# Reading the interface between an antibody Fv and a Clostridium cation transporter

The target is a cation transporter from Clostridium, possibly just one domain of it: MNNEEKLELVLEGLNCAGCSAKIEDRVNKLEDVESASINFANKVLTIKFRNLNKKNIIMKDTRSIVNKLEPHVKVLERQKT

The starting binder is an antibody Fv: VH: QVQLQQSDAELVKPGASVKISCKASGYTITSYYMHWVKQKPEQGLEWIGYIDPKDGETKYNEKFKGKATLTADKSSSTAYMQLNSLTSEDSAVYFCKMRKRKYWGQGTTLTVSS VL: DIVMTQSQKFMSTSLGNRVSVTCKASQNNGRSVAWFQQKPGQSPKTLIYSDNSRYSGVPDRFTGSGSGTDFTLTINNVQSEDLAEYFCQQEPPFALTFGGGTKLEIK

Computed backbone of the complex, before any changes:
Amino acid sequence: MNNEEKLELVLEGLNCAGCSAKIEDRVNKLEDVESASINFANKVLTIKFRNLNKKNIIMKDTRSIVNKLEPHVKVLERQKT
Amino acid sequence: QVQLQQSDAELVKPGASVKISCKASGYTITSYYMHWVKQKPEQGLEWIGYIDPKDGETKYNEKFKGKATLTADKSSSTAYMQLNSLTSEDSAVYFCKMRKRKYWGQGTTLTVSS
Amino acid sequence: DIVMTQSQKFMSTSLGNRVSVTCKASQNNGRSVAWFQQKPGQSPKTLIYSDNSRYSGVPDRFTGSGSGTDFTLTINNVQSEDLAEYFCQQEPPFALTFGGGTKLEIK
Repeated sequence: MNNEEKLELVLEGLNCAGCSAKIEDRVNKLEDVESASINFANKVLTIKFRNLNKKNIIMKDTRSIVNKLEPHVKVLERQKT
Repeated sequence: QVQLQQSDAELVKPGASVKISCKASGYTITSYYMHWVKQKPEQGLEWIGYIDPKDGETKYNEKFKGKATLTADKSSSTAYMQLNSLTSEDSAVYFCKMRKRKYWGQGTTLTVSS
Repeated sequence: DIVMTQSQKFMSTSLGNRVSVTCKASQNNGRSVAWFQQKPGQSPKTLIYSDNSRYSGVPDRFTGSGSGTDFTLTINNVQSEDLAEYFCQQEPPFALTFGGGTKLEIK
């Protein structure tokens, strides 16, 4: 069984399903990402990865992807309560 | 099973152009970037660039801008690299490589004879 | 630009031994390292990605470690089929940068 980590990001301001699909595609192509999916209904991007030490670079790359494709969308780490 | 099948070895004259193909099977070609890599026996591996077959987006190593042109045909699941204005320095083995799932083509040997 | 340096061009070992292949990045950019094996006359085969994640079908005697600028591929219990050249690679989102390679000889 491989260790799997999860990162959930709210894509605040995402309003285009095609843009959502493009963001999802680009994040899935990141080296350190095992899989990524966007739930368009709640605007949550879920990213699965194996190496916890790569959380920050995954966040940085994801922010870069979103900023290039959808400059008005804010990327916020989902709060756990 | 994923496979990257490259076109056969080429023997060409200086100044000519060549187009090397890389046919993907066993996966959806649009799911991953396709990279191209040059290997000379004494030089190691050099990254040439990539193409996203989904939309044709490319990026090139600055050293290969103007030398290499990357294209893809989604319908035939094939990526292509054209090399222009060939010199003896272009003699090498060229690989296609799928980035995320790490598959390599078998290599295509290019010989530019003077 | 990042340079990946493998300072040992050649290494020699015996069957069953443990060997460590090293790779140094010229600066810490937070990017992951992959490792490949290339046997004579063959295309490269990926062993490790994301610094320490073993690719499917790769024996567990191959391990990746390191972070920042210093990365290591360790081969435990070296087998005769491990005769190969080993390359490190850093994989920024839009480029690949390769180390110069380390040839492993088995006595």

Binder residues are marked HC (heavy chain) or LC (light chain), and unmarked residues belong to the target. Numbering is sequential along each chain and follows no antibody scheme.

The site spans two helical stretches and the adjoining loops. At the start, the HC faces a helix bearing Lys22, Asp25, Arg26 and Lys29. Both chains approach the acidic loop at Glu31 and Asp32, while the LC also reaches Lys54, Ile57 and Asp61 on the other helix.

All structures and binding outcomes here come from computation, and none has been measured. Each round mutates the best design so far, called the template, and is compared with it.

## HC K102L

What is the expected binding outcome of HC K102L? Probably unchanged binding.

In CDR-H3, HC Lys102 forms a salt bridge with Glu31, whereas leucine makes no steady target contact. That charge pair appears dispensable, and the template stays as it is.

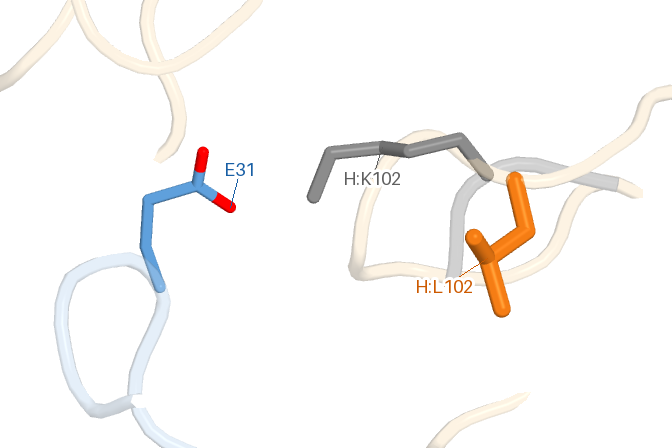
HC K102L beside Glu31, with the old side chain in gray, the new one in orange and target residues in blue. Each close-up shows one of several predicted models, with close polar atoms joined by dashes; the text counts only contacts that most of the models share.

## LC S53E

Before LC S53E goes on an order sheet, does it hurt binding? No, it is predicted to be essentially neutral.

LC Ser53 in CDR-L2 only grazes Arg50, and glutamate forms no lasting contact despite its complementary charge. Elsewhere, LC Tyr49 loses its hydrogen bonds to Glu34 and Arg50, and HC Lys100 stops packing against Lys29. The mutation is not kept.

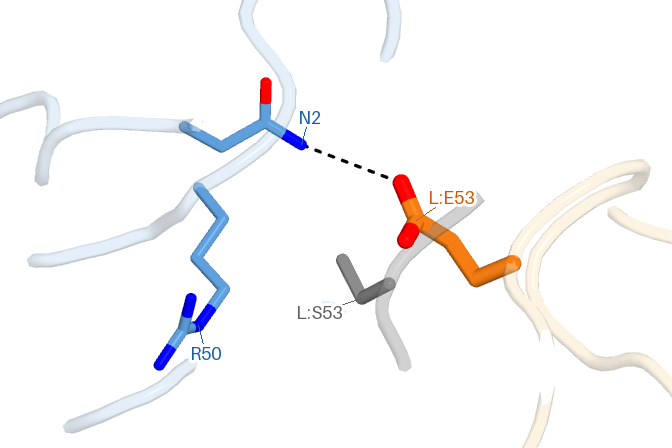
LC S53E with target residues Asn2 and Arg50.

## LC S50N

Does LC S50N make this Fv a weaker binder? Not weaker, just equivalent in the model.

LC Ser50, also in CDR-L2, hydrogen-bonds to Asp32 and, through the backbone, to Asn51. Asparagine merely brushes these residues and Glu31, and the LC Tyr49 hydrogen bonds disappear again. This polar network seems to contribute little, and the template is unchanged.

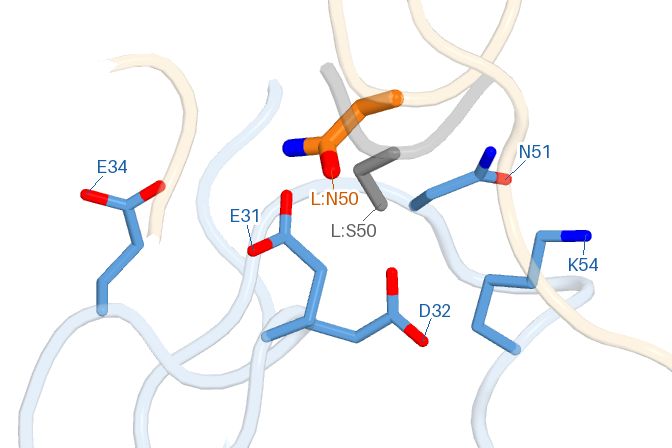
LC S50N with target residues Glu31, Asp32, Glu34, Asn51 and Lys54.

## LC G30K

Is LC G30K affinity-enhancing, affinity-reducing or affinity-neutral? Affinity-neutral, by prediction.

LC Gly30 in CDR-L1 makes a backbone hydrogen bond to Lys54. Lysine loses it and only skims Lys54 and Ile57, so the long side chain finds no real partner. Glycine stays.

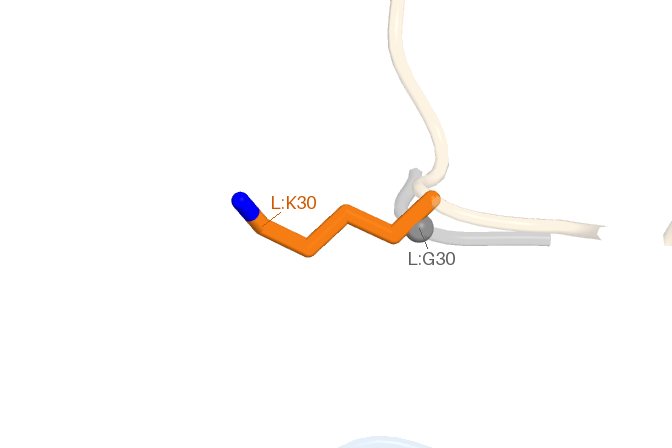
LC G30K, with no target residue near enough to be drawn.

## HC S31N

How does HC S31N rate as a modification to binding? Neutral, most likely, according to the model.

Serine and asparagine at this CDR-H1 position both make only glancing contact with Lys29. Exchanging small polar residues at the rim changes little, and the mutation is dropped.

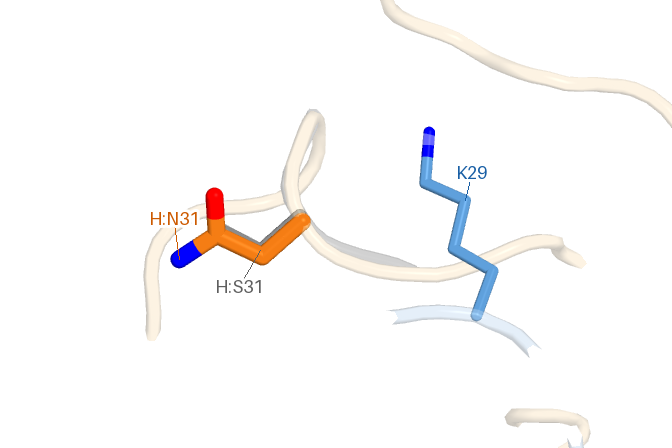
HC S31N beside target Lys29.

## LC Y49F/S53A

Is LC Y49F/S53A harmful or helpful? Neither, the prediction suggests.

Removing the hydroxyl from framework residue LC Tyr49 ends its hydrogen bonds to Glu34 and Arg50, and LC Ala53 loses serine's faint touch on Arg50. The backbone bond from LC Ser50 to Asn51 and the packing of HC Lys100 on Lys29 also go. Neither hydroxyl looks essential, and the template remains the starting design.

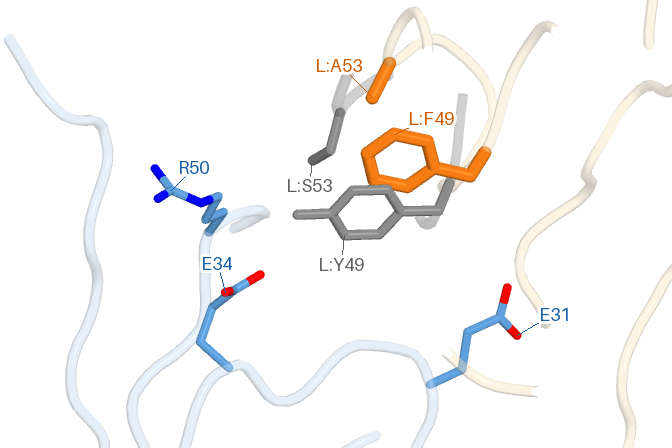
LC Y49F/S53A with target residues Glu31, Glu34 and Arg50.

## HC I29F/LC R31Y

What is the expected binding outcome of HC I29F/LC R31Y? Probably improved binding.

In CDR-L1, LC Arg31 packs against Ile57 and forms a salt bridge with Asp61. Tyrosine lies against both and hydrogen-bonds to Asp61, plausibly suiting a helix face that mixes nonpolar and acidic groups. LC Ser50 gains a hydrogen bond to Asn51, while LC Tyr49 loses those to Glu34 and Arg50.

HC position 29 in CDR-H1 has no steady target contact with either side chain. It could still influence the loop's shape, so the credit cannot be divided. Both mutations enter the template.

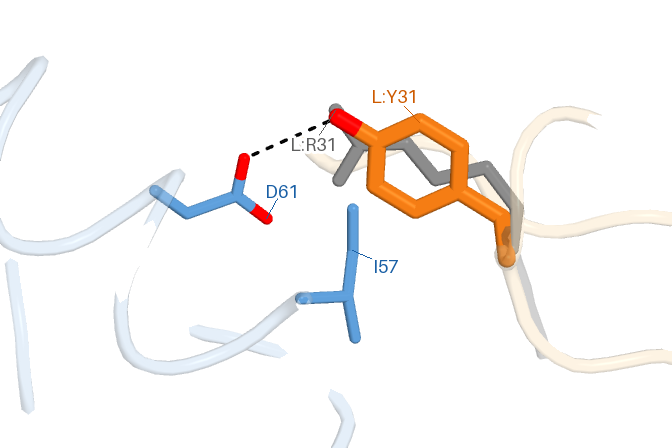
LC R31Y with target residues Ile57 and Asp61.

## HC R99G

Would HC R99G hurt binding? No, it is predicted to help, and by a large margin.

HC Arg99 in CDR-H3 forms a salt bridge with Glu31, and glycine has no steady target contact. LC Phe94 now packs against Leu30, while LC Ser50 loses its hydrogen bonds to Asn51.

These changes alone hardly explain so large a gain. Removing a bulky side chain may relieve crowding or free the loop to settle against the target. HC Gly99 joins the template.

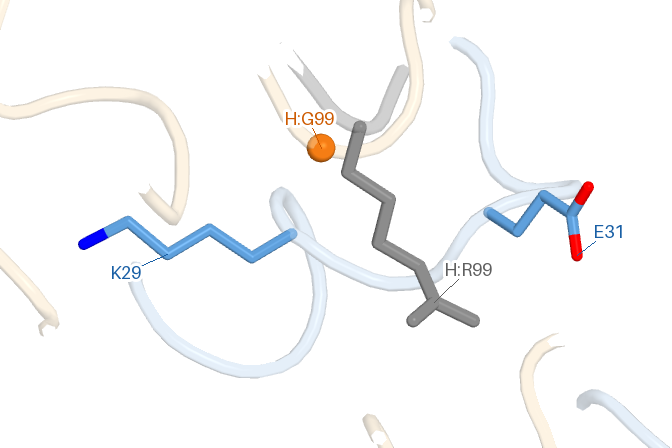
HC R99G with target residues Lys29 and Glu31.

## HC K100P/LC Y31R

Does HC K100P/LC Y31R make the Fv a weaker binder? Yes, a far weaker one in the prediction.

HC Lys100 in CDR-H3 hydrogen-bonds to the backbone of Asn28 and Val33 and packs against Leu30 and Glu31. Proline, with no donor group, keeps none of this. LC Arg31 retains the packing on Ile57 but trades tyrosine's packing and hydrogen bond at Asp61 for a salt bridge.

The Fv shifts on the target: HC Arg101 now pairs with Glu31 and Asp32, and HC Lys102 loses its salt bridge to Glu31. Loss of the lysine anchor is a plausible cause, although the reversion may share the blame. Neither mutation is kept.

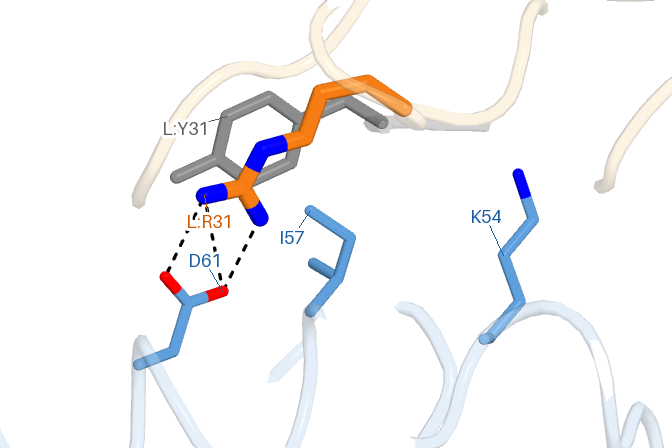
LC Y31R with target residues Lys54, Ile57 and Asp61.

## HC E57D/LC P93L

Does HC E57D/LC P93L enhance affinity, reduce it or leave it alone? It is predicted to enhance it.

In CDR-H2, the shorter HC Asp57 keeps the salt bridge to Arg26 but gives up the one to Lys68. In CDR-L3, LC Pro93 has no steady target contact, whereas leucine packs against Asp61 and Ile65. HC Asp52 and LC Phe94 both gain packing on Lys29, though HC Lys54 stops packing on Asp25 and HC Asp55 moves near that like charge.

Added nonpolar contact is a reasonable explanation, but neither mutation is tested alone. Both enter the template.

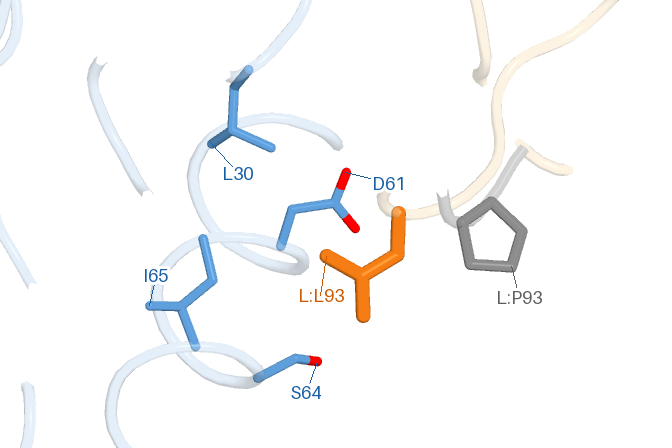
LC P93L with target residues Leu30, Asp61, Ser64 and Ile65.

## HC Y33L/K54S

How does HC Y33L/K54S rate for binding? Most likely neutral, as modelled.

In CDR-H1, HC Leu33 packs against Lys29 as tyrosine does. In CDR-H2, HC Lys54 only grazes Asp25, while serine hydrogen-bonds to Asp25 and Lys29. LC Phe94 gains packing on Arg26, and HC Asp55 loses both its salt bridge to Arg26 and its unfavorable closeness to Asp25. Gains and losses may cancel, and the template stands.

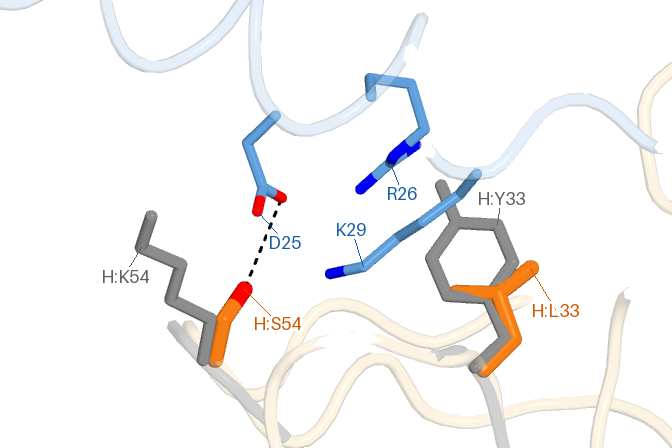
HC Y33L/K54S with target residues Asp25, Arg26 and Lys29.

## HC D55P

Is HC D55P harmful or helpful? Harmful, going by the prediction.

HC Asp55 in CDR-H2 forms a salt bridge with Arg26 while sitting near Asp25. Proline makes no steady target contact, and HC Lys100 also stops packing on Leu30. The previous round loses the same salt bridge without a net penalty, so proline's constraint on the backbone may be part of the cost. Aspartate stays.

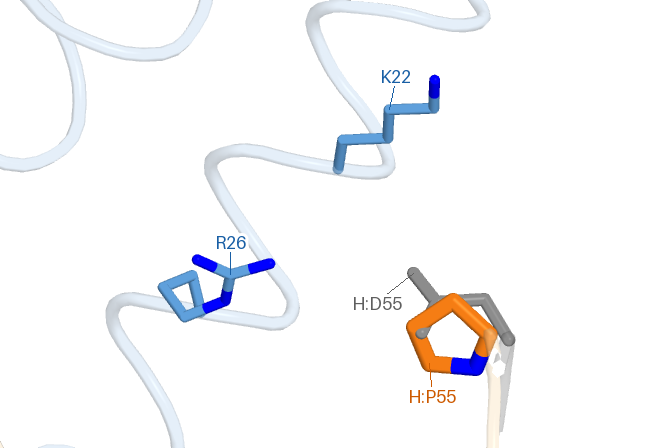
HC D55P with target residues Lys22 and Arg26.

## HC Y33L

What is the expected binding outcome of HC Y33L alone? Probably no change.

Leucine again takes over the packing against Lys29. LC Phe94 gains contact with Arg26, and HC Asp55 is no longer close to Asp25. The position seems to accept aliphatic and aromatic surfaces alike, and the template keeps tyrosine.

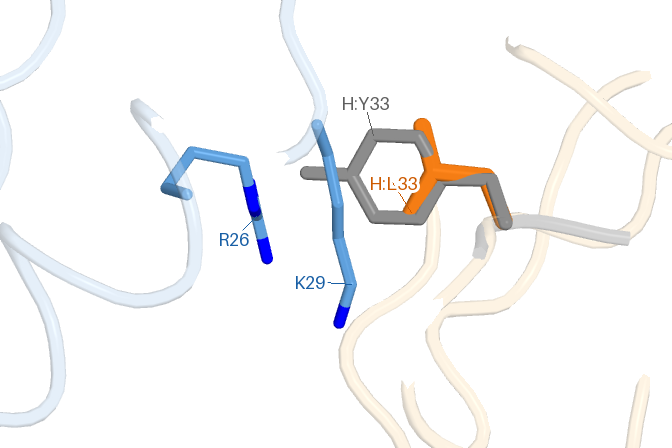
HC Y33L with target residues Arg26 and Lys29.

## HC K54S/D57E

Would HC K54S/D57E hurt binding? No, the computed effect is essentially neutral.

This time HC Ser54 forms no hydrogen bonds and only brushes Asp25, Arg26 and Lys29. HC Glu57 keeps the Arg26 salt bridge and regains Lys68. HC Asp55 is no longer near Asp25, but LC Leu93 loses its packing on Ile65. Either acid appears workable at HC position 57, and the pair is not adopted.

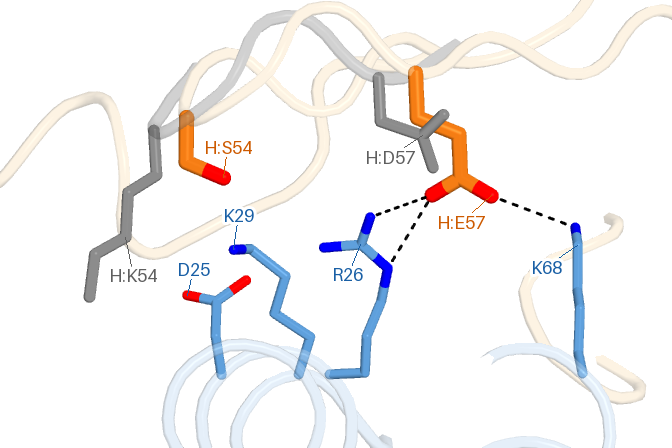
HC K54S/D57E with target residues Asp25, Arg26, Lys29 and Lys68.

## HC Y33L/LC N52S

Does HC Y33L/LC N52S make the Fv a weaker binder? It is predicted to be about equivalent.

HC Leu33 preserves the packing on Lys29, and neither asparagine nor serine at LC position 52 in CDR-L2 steadily contacts the target. LC Phe94 again reaches Arg26 and HC Asp55 loses its closeness to Asp25, while HC Lys100 loses contact with Leu30. The template is retained.

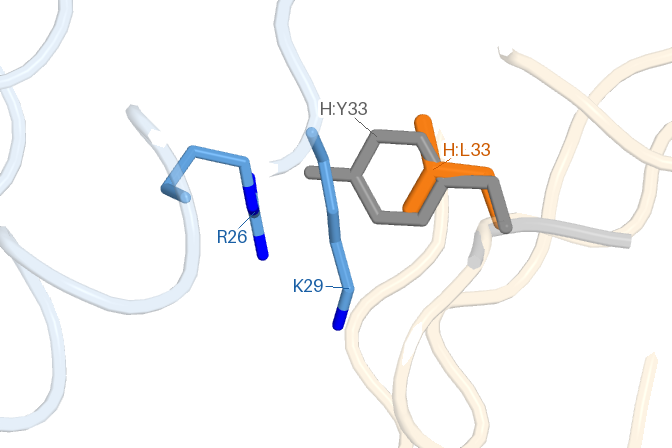
HC Y33L with target residues Arg26 and Lys29.

## The resulting design

The best design carries HC I29F/E57D/R99G and LC R31Y/P93L. Its modelled interface is confident, and it is predicted to bind far better than the starting Fv.

Its sequence is: VH: QVQLQQSDAELVKPGASVKISCKASGYTFTSYYMHWVKQKPEQGLEWIGYIDPKDGDTKYNEKFKGKATLTADKSSSTAYMQLNSLTSEDSAVYFCKMGKRKYWGQGTTLTVSS VL: DIVMTQSQKFMSTSLGNRVSVTCKASQNNGYSVAWFQQKPGQSPKTLIYSDNSRYSGVPDRFTGSGSGTDFTLTINNVQSEDLAEYFCQQEPLFALTFGGGTKLEIK

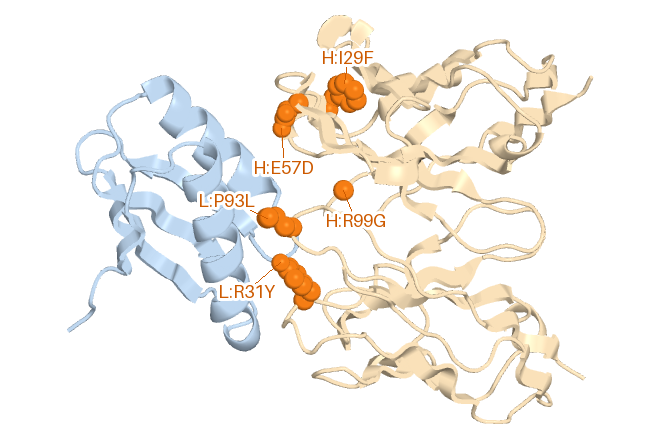
The whole final complex, with the target in pale blue, the binder in pale orange and side chains that differ from the start as orange spheres.

## What this target wants from a binder

In CDR-H3, the predictions favor glycine over arginine at HC 99, the one gain traced to a single mutation. They also favor keeping HC Lys100, whose tip donates hydrogen bonds to the backbone of Asn28 and Val33 while its chain lies along Lys29, Leu30 and Glu31.

At Arg26 and Lys29, the favored designs present acids at HC 52, 55 and 57, with tyrosine or leucine at HC 33 against Lys29. On the other helix they offer packing surface: LC Tyr31 covers Ile57 and hydrogen-bonds to Asp61, LC Leu93 meets Asp61 and Ile65, and LC Phe94 spans Ile65, Leu30 and Lys29. The mutations at LC 31 and 93 each arrive with a partner, so their individual worth is inferred. LC Ser32 and LC Asp51 add polar contacts with Asp32 and Lys54.

The predictions argue against proline at HC 55 and, less cleanly, at HC 100. They give little reason to tune the CDR-L2 positions tried here or to prize a salt bridge for its own sake: the one from HC 102 to Glu31 is expendable, and the largest gain comes with the loss of another.